# Side-chain swaps in a minibinder against a DUF4240 domain-containing protein

The target is a DUF4240 domain-containing protein from Bacillota, and the sequence used may be one domain of it.

Target sequence: MGAFSIDAENFEWINGSKDDQEDLCLHGKAIAYIGNVKLEYNATVSATALYLLKTLTENHIINTDNQMLPCCGFFYIPNEELNNVVISGCPNGIDWSVIHDGDKVILELEDGTKESVAIEDYRKVVYNFADKVEAFYNSCSPKVLPKEDFDRNGYLAFWNEWHRRRQENSVRLT

Starting 65-residue minibinder: MRHGEKLSREEQLEIALSVVEQAFGDEEIVEEAEEMFNEEFPGEEPTYEEVYKFVKWFIKYIKER

Co-folded model of the target and the binder:
């Protein structure tokens, strides 16, 4: 067990179903360890996965943006190019900071507890979590894409950003 | 949509305007959204579902005019 781990269990769609072609946001019980601190929350784990992928290259400051374990992720807000998405929902959830420092990331909790993780180890943890979430989507029936352009484009942008960030350094991971 | 805590009217307005800003990047459109939000929800706390429907309607309205 490293300085950072995260997993999720009890994946479900809205109403507790195990397959729902119309629900685009996966929920589950997220369990993170930052050092010896256990953080668990019934979260929108699809949003968690994307937020973690963003932190592979960008800093995240606690309570200034989205929560790492968000309560809900309801609006997918695409950019014009459909290569980035903002996921907007209520402000509830559990959060922590991820700050890049050379070849490491520093994970900082609200109480000031810090854990240092080598970027290579951090990336493996993030990739494993994102891949687990994506594998669950792939194990379900294909989604019925929303008819409204905003909703459809938001979902498409979500996966475009996800896959771009997932592949970003894959050439170096032989 | 699942939501675990009640949001104040001010919090819901902030979410709605943030979504509109992200969707359009246009201050005049955001100002119009605020005006129409206040007309739709004068002084009372709407449900999160009502705000969701308003925002979806507003985005479609802007895109189609």
């Amino acid at each position: 067990m490293g300085a950072f781990s995260i997993d999720a269990e009890n994946f479900e769609w809205i109403n507790g179903s195990k397959d729902d072609q119309e629900d685009l946001c996966l929920h589950g019980k997220a369990i993170a360890y930052i050092g010896n601190v256990k953080l668990e929350y019934n979260a929108t784990v699809s949003a968690t996965a994307l937020y973690l992928l963003k932190t592979l290259t960008e800093n995240h400051i606690i309570n200034t943006d989205n929560q790492m374990l968000p309560c809900c992720g309801f609006f997918y807000i695409p950019n014009e190019e459909l290569n980035n998405v903002v996921i907007s929902g209520c402000p509830n959830g559990i959060d922590w900071s991820v700050i890049h420092d050379g070849d490491k990331v520093i994970l900082e909790l609200e109480d000031g507890t810090k854990e240092s993780v080598a970027i290579e180890d951090y990336r493996k943890v993030v990739y494993n979590f994102a891949d687990k979430v994506e594998a669950f989507y792939n194990s379900c029936s294909p989604k019925v894409l929303p008819k409204e352009d905003f909703d459809r484009n938001g979902y498409l942008a979500f996966w475009n950003e996800w896959h771009r960030r997932r592949q970003e350094n894959s050439v170096r991971l032989t | 949509m699942r939501h675990g805590e009640k949001l104040s009217r001010e919090e819901q307005l902030e979410i709605a305007l943030s979504v509109v800003e992200q969707a359009f990047g246009d201050e005049e459109i955001v100002e119009e959204a605020e005006e129409m939000f206040n007309e739709e929800f004068p002084g009372e706390e709407p449900t999160y579902e009502e705000v969701y429907k308003f925002v979806k309607w507003f985005i479609k309205y802007i895109k189609e005019r």

The target site centres on aromatic F74 and F75, beside a loop running from G89 to N92. Hydrophobic I14, I77, V86 and F150 and acidic E148 and D151 lie around them. The binder approaches with its N-terminal loop and helices 1 and 3.

All structures and binding effects described here are computed predictions, not measurements. Each design is built on and compared with the current lead, initially the starting sequence. Residues belong to the binder unless assigned to the target.

## R2Q, L7F and Q22F

These swaps are together predicted to be damaging. In the current lead, R2 forms a salt bridge with target E12, L7 rests on target C90 and P91, and Q22 meets target I77 and V86. The variant cannot be placed reliably, so lost charge and added bulk remain only possible causes.

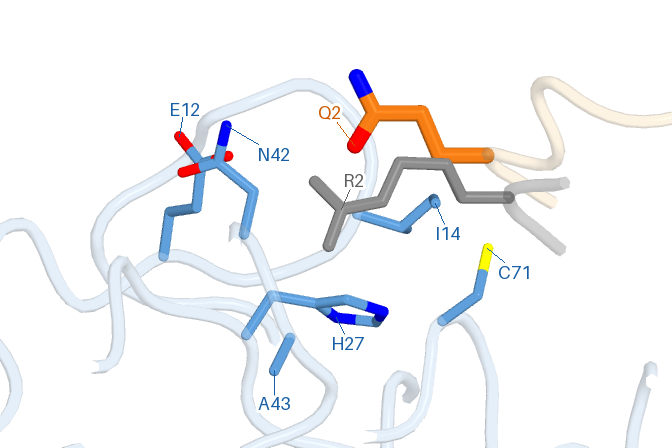
R2Q overlaid on the earlier pose near target E12, I14 and H27, with the old side chain gray, the new one orange and target residues blue. The close-ups each come from a single predicted structure, whose polar contacts are dashed; only those that persist from model to model count as bonds in the text.

## V19L and Y48S

This pair is also predicted to be damaging, with no dependable binding mode. V19 in helix 1 lies against target F75 and I77, where leucine may fit poorly. Serine is probably too short to reproduce the hydrogen bond from Y48, in helix 3, to the target C90 backbone.

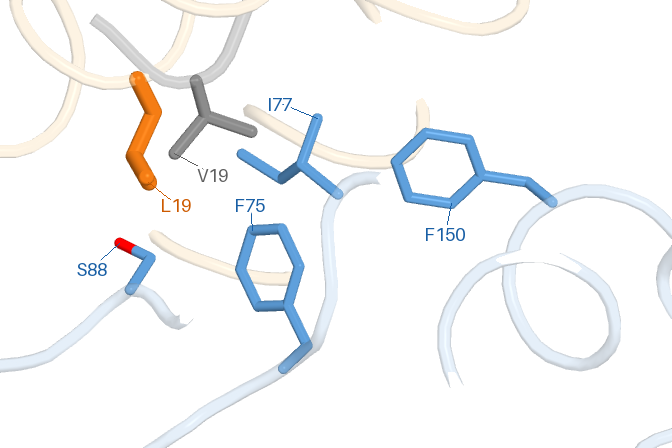
V19L beside target F75, I77, S88 and F150.

## L7R, I15R and Y48W

The predicted effect is damaging, and the binder's position becomes uncertain. L7 and, marginally, I15 in helix 1 contact target C90 and P91. Arginines bring charge to this largely nonpolar patch while tryptophan enlarges position 48, but their effects cannot be separated.

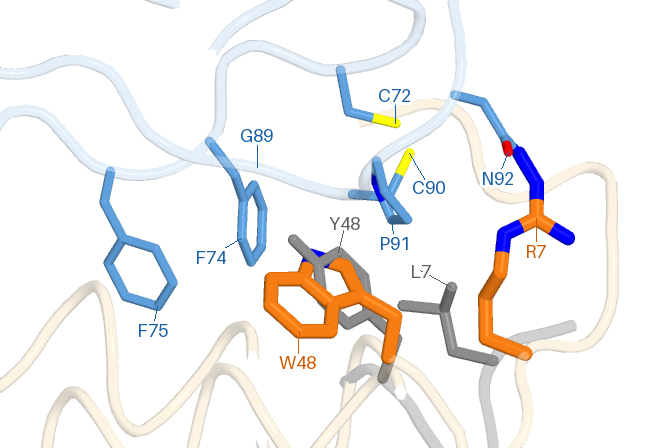
Y48W and L7R around target F74, C90 and P91.

## M1G and Y48N

These swaps are predicted to be tolerated, leaving the current lead in place. Glycine gives up M1's packing against target F74, while N48 trades the hydrogen bond to target C90 for contact with that ring. L7 also reaches target F74, perhaps compensating. Neither Y48's hydrogen bond nor R2's salt bridge, also lost, appears essential.

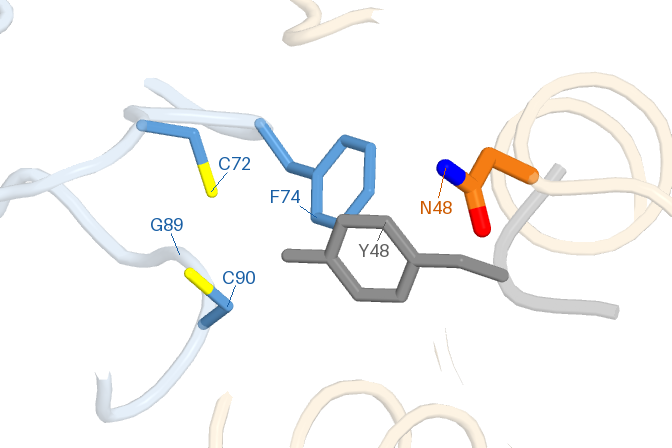
Y48N near target C72, F74, G89 and C90.

## M1H, Y48F and Y52F

This combination is likewise predicted to be tolerated, without displacing the current lead. H1 leaves target F74 and only grazes target H27 and C71. F48 now lies against target F74, and F52 in helix 3 keeps the tyrosine's contacts with target F74 and F75, suggesting that neither hydroxyl is required.

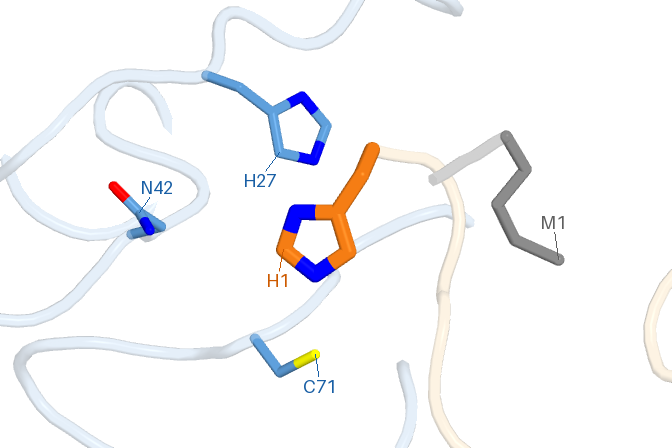
M1H near target H27, N42 and C71, with the old binder overlaid on the new pose.

## Y52V, V55I and K56Y

These helix 3 swaps are predicted to be damaging, and no trustworthy complex emerges. Valine removes the ring that meets target F74 and F75, isoleucine adds bulk where V55 touches target F75, and tyrosine cannot form K56's salt bridge with target D151. Any of these could contribute.

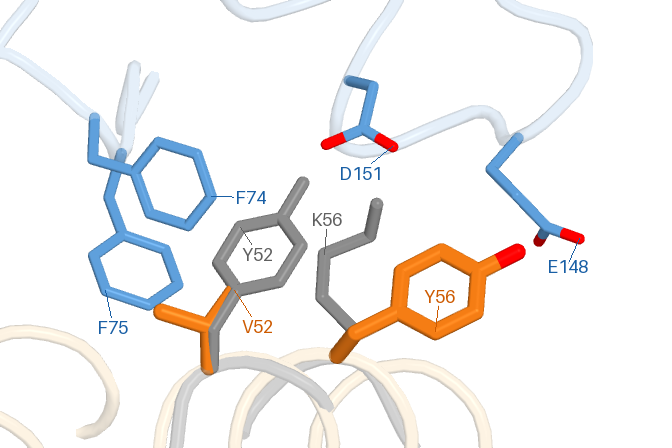
Y52V and K56Y overlaid on the earlier pose near target F74, F75, E148 and D151.

## E5H and I15Y

The design is predicted to tolerate both swaps, with no net gain. H5 preserves the N-terminal loop's hydrogen bond to target N92, and Y15 engages target F75 and G89 more fully than isoleucine does. Y52 loses contact with target F74, which may offset this. The current lead stays.

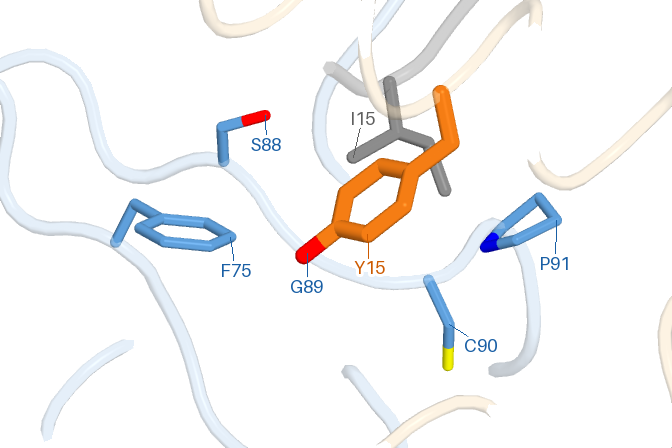
I15Y beside target F75, G89, C90 and P91.

## Y48D, Y52W and I59T

Together these swaps are predicted to be damaging, leaving the pose unresolved. They introduce a charge at position 48, a larger ring where Y52 meets target F74 and F75, and a smaller, polar residue where I59 meets target F150. Helix 3 may consequently match this hydrophobic surface less well.

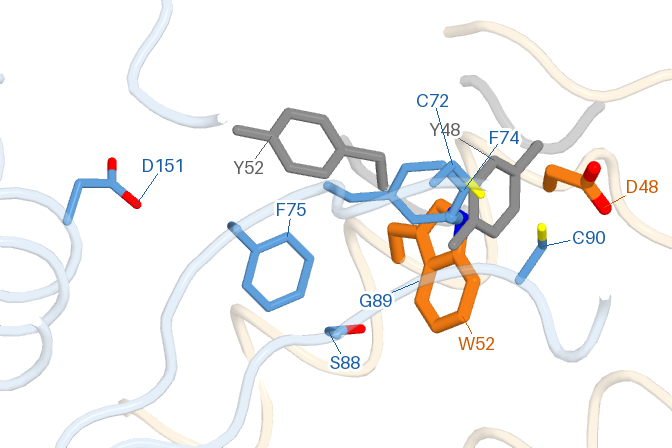
Y52W and Y48D near target F74, F75, C90 and D151.

## M1F and Q22W

This pair is predicted to be damaging and yields no reliable placement. M1 originally contacts target F74, and Q22 contacts target I77 and V86. Since position 1 accepts glycine and histidine, and Q22F also appears in an unfavorable design, crowding at position 22 is a plausible but unisolated cause.

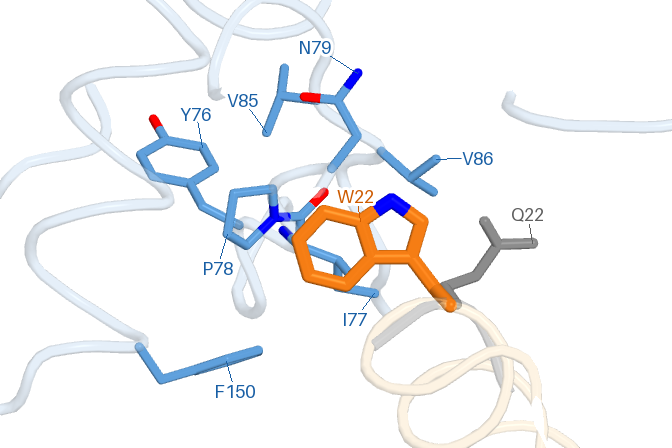
Q22W overlaid on the earlier pose near target I77, V86 and F150.

## E5H and V19A

These swaps are predicted to be tolerated, and the current lead is retained. H5 only brushes target N92 this time, while the smaller A19 keeps target F75 but loses target I77. New contacts may compensate: Y52 hydrogen-bonds to target D151, and K56 replaces K60 as the partner of target E148.

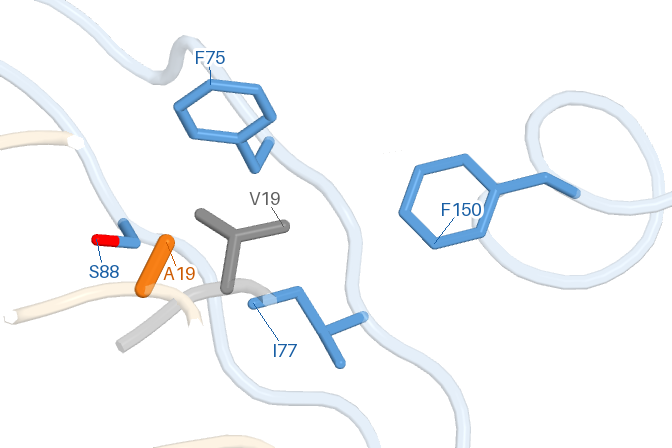
V19A beside target F75, I77, S88 and F150.

## R2L, Y52E and K60H

This set is predicted to be damaging, with no convincing docked structure. It removes the charges that pair R2 with target E12 and K60 with target E148. Both bridges disappear in tolerated designs, so suspicion falls more on replacing Y52's ring with a carboxylate beside target F74 and F75.

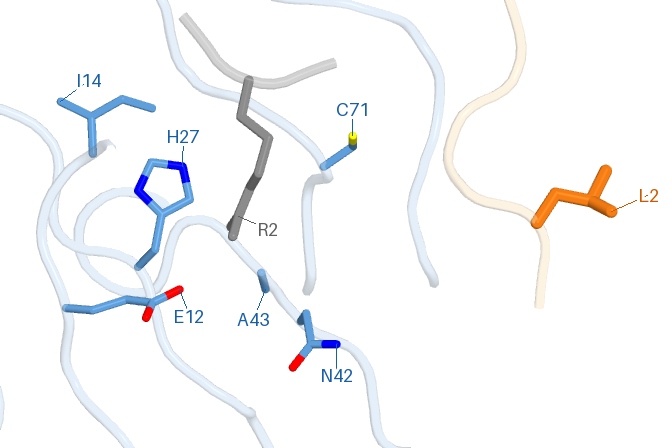
R2L overlaid on the earlier pose near target E12, I14 and H27.

## Y52V and K60Y

The prediction for this pair is damaging too, and the pose is again uncertain. Valine offers target F74 and F75 less surface than Y52, and tyrosine cannot form a salt bridge with target E148. The recurrence of Y52V hints that position 52 needs a longer side chain.

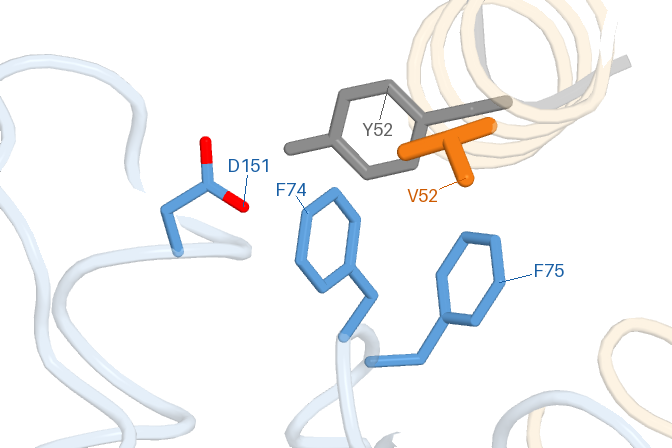
Y52V near target F74, F75 and D151.

## G4P, I15M and S18R

These swaps are predicted to be strongly advantageous, and all are carried into the new current lead. G4 only skims target C71, whereas P4 nestles against target I14 and C71 and may stiffen the loop. Flexible M15 turns marginal contacts into packing with target F74, G89 and C90. In helix 1, S18 has no steady partner, but the longer R18 hydrogen-bonds to the target G89 backbone.

The pose also shifts: E5 gains a hydrogen bond to target Y41, E14 reaches target P91, and R2's salt bridge disappears. No single swap can be credited.

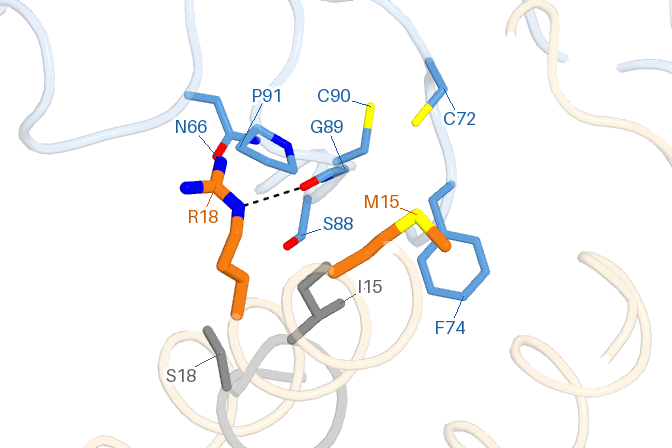
I15M and S18R near target F74, S88, G89, C90 and P91.

## E14F, R18E and Y52K

Against the new current lead, these swaps are predicted to be strongly damaging. F14 loses E14's contact with target P91. Unlike arginine, E18 cannot donate a hydrogen bond to the target G89 backbone, and it merely brushes target S88. K52 still lies along target F74 and F75 but loses Y52's hydrogen bond to target D151.

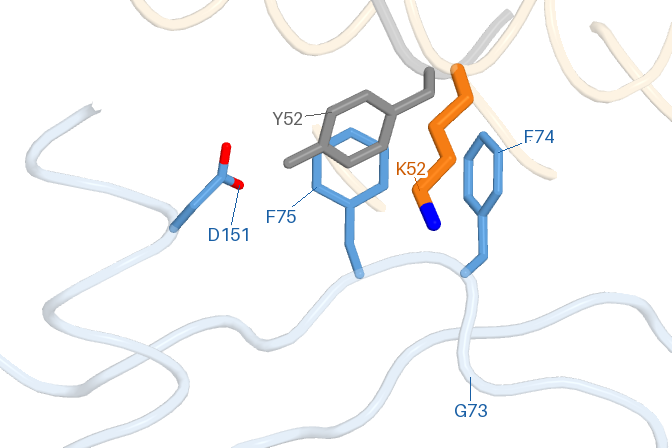
Y52K beside target G73, F74, F75 and D151.

## R2K and H3F

This pair is also predicted to be strongly damaging. K2 loses R2's hydrogen bonds to target I14 and N15, and F3 contacts target I14 and F74 in place of H3's partner, target C72. P4 loses target I14, while M15 and V19 lose target F74, suggesting that the new ring competes with its neighbors.

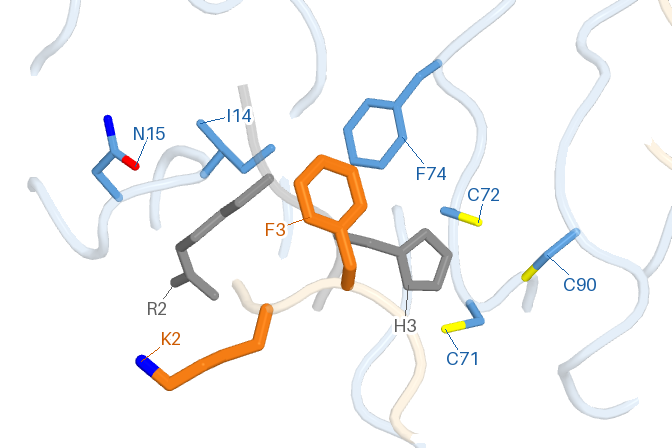
H3F and R2K near target I14, N15, C72 and F74.

## E5N, L7T and R18S

The combined effect is predicted to be strongly damaging. N5 keeps the hydrogen bond to target Y41 but loses that to target N92, while T7 still touches target C90. Short S18 no longer bonds to target G89. Both designs that replace R18 fare much worse, consistent with a role for arginine, although each includes other swaps.

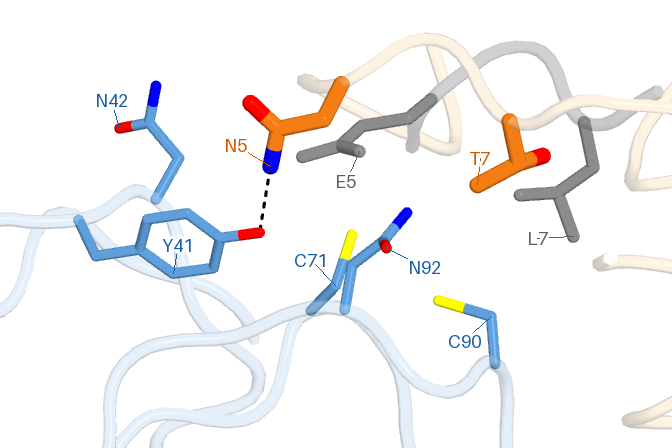
E5N and L7T near target Y41, C71, C90 and N92.

## R2E and Y48F

These swaps are predicted to be advantageous, and both enter the current lead. E2 gives up R2's hydrogen bonds and only grazes target I14 and F74, while F48 preserves Y48's packing against target F74. H3 and P4 now reach that ring too, though M15 and V19 lose it. A resettled loop or the less polar F48 may help, but the contacts do not clearly explain the gain.

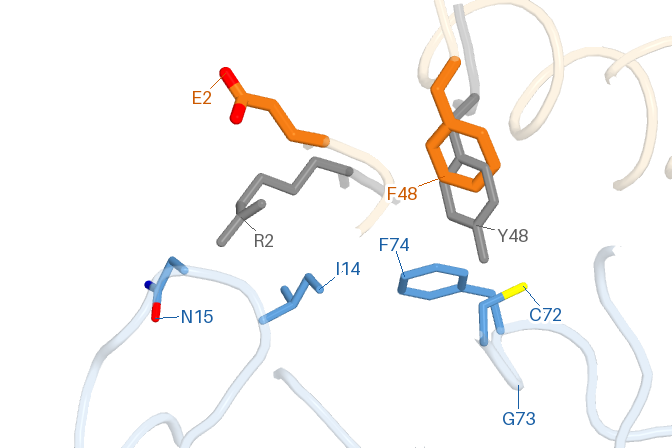
R2E and Y48F near target I14, N15, C72 and F74.

## M1G, E2K and N38R

These swaps are predicted to be tolerated and are not kept. G1, unlike M1, lightly touches target N15, and K2 adds a hydrogen bond to it through its own backbone. Position 38 in helix 2 has no steady target contact before or after. Tolerance of K2 points toward H3F in the earlier loss, although the backgrounds differ.

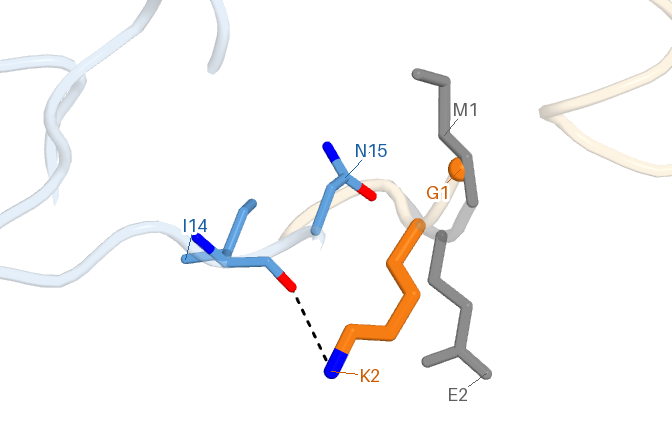
E2K and M1G beside target I14 and N15.

## Final design

The best design carries R2E, G4P, I15M, S18R and Y48F. It is predicted to be strongly advantageous over the start, with a confidently modelled interface.

Final sequence: MEHPEKLSREEQLEMALRVVEQAFGDEEIVEEAEEMFNEEFPGEEPTFEEVYKFVKWFIKYIKER

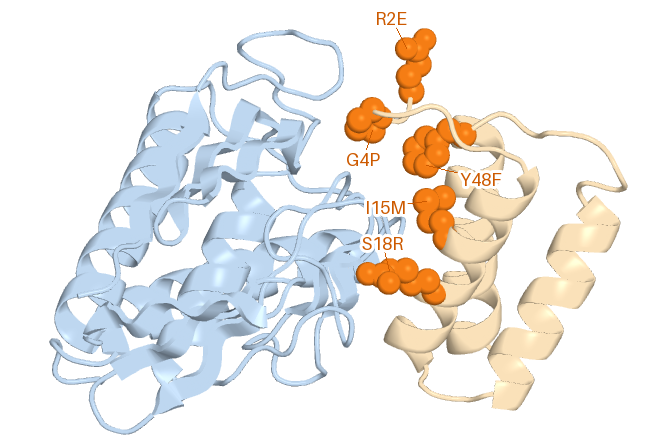
The final complex, with the target pale blue, the binder pale orange and side chains that differ from the start as orange spheres.

## What the target wants from a binder

The predictions favor hydrophobic coverage of target F74 and F75, supplied by P4, M15, a small residue at 19, F48, tyrosine or phenylalanine at 52, and V55. H3 also meets target F74, and I59 extends the nonpolar surface to target F150.

Around this core, they favor polar side chains with enough reach: E5 for target Y41 and N92, R18 for the target G89 backbone, and Q22 for target N66 and S88. K56 and K60 complement acidic target D151 and E148. Positions 1 and 2 appear comparatively permissive.

The predictions disfavor designs with phenylalanine at 3, large aromatics at 22, replacements for R18, or valine, tryptophan or charged residues at 52. Because these swaps always occur with others, each preference remains an inference.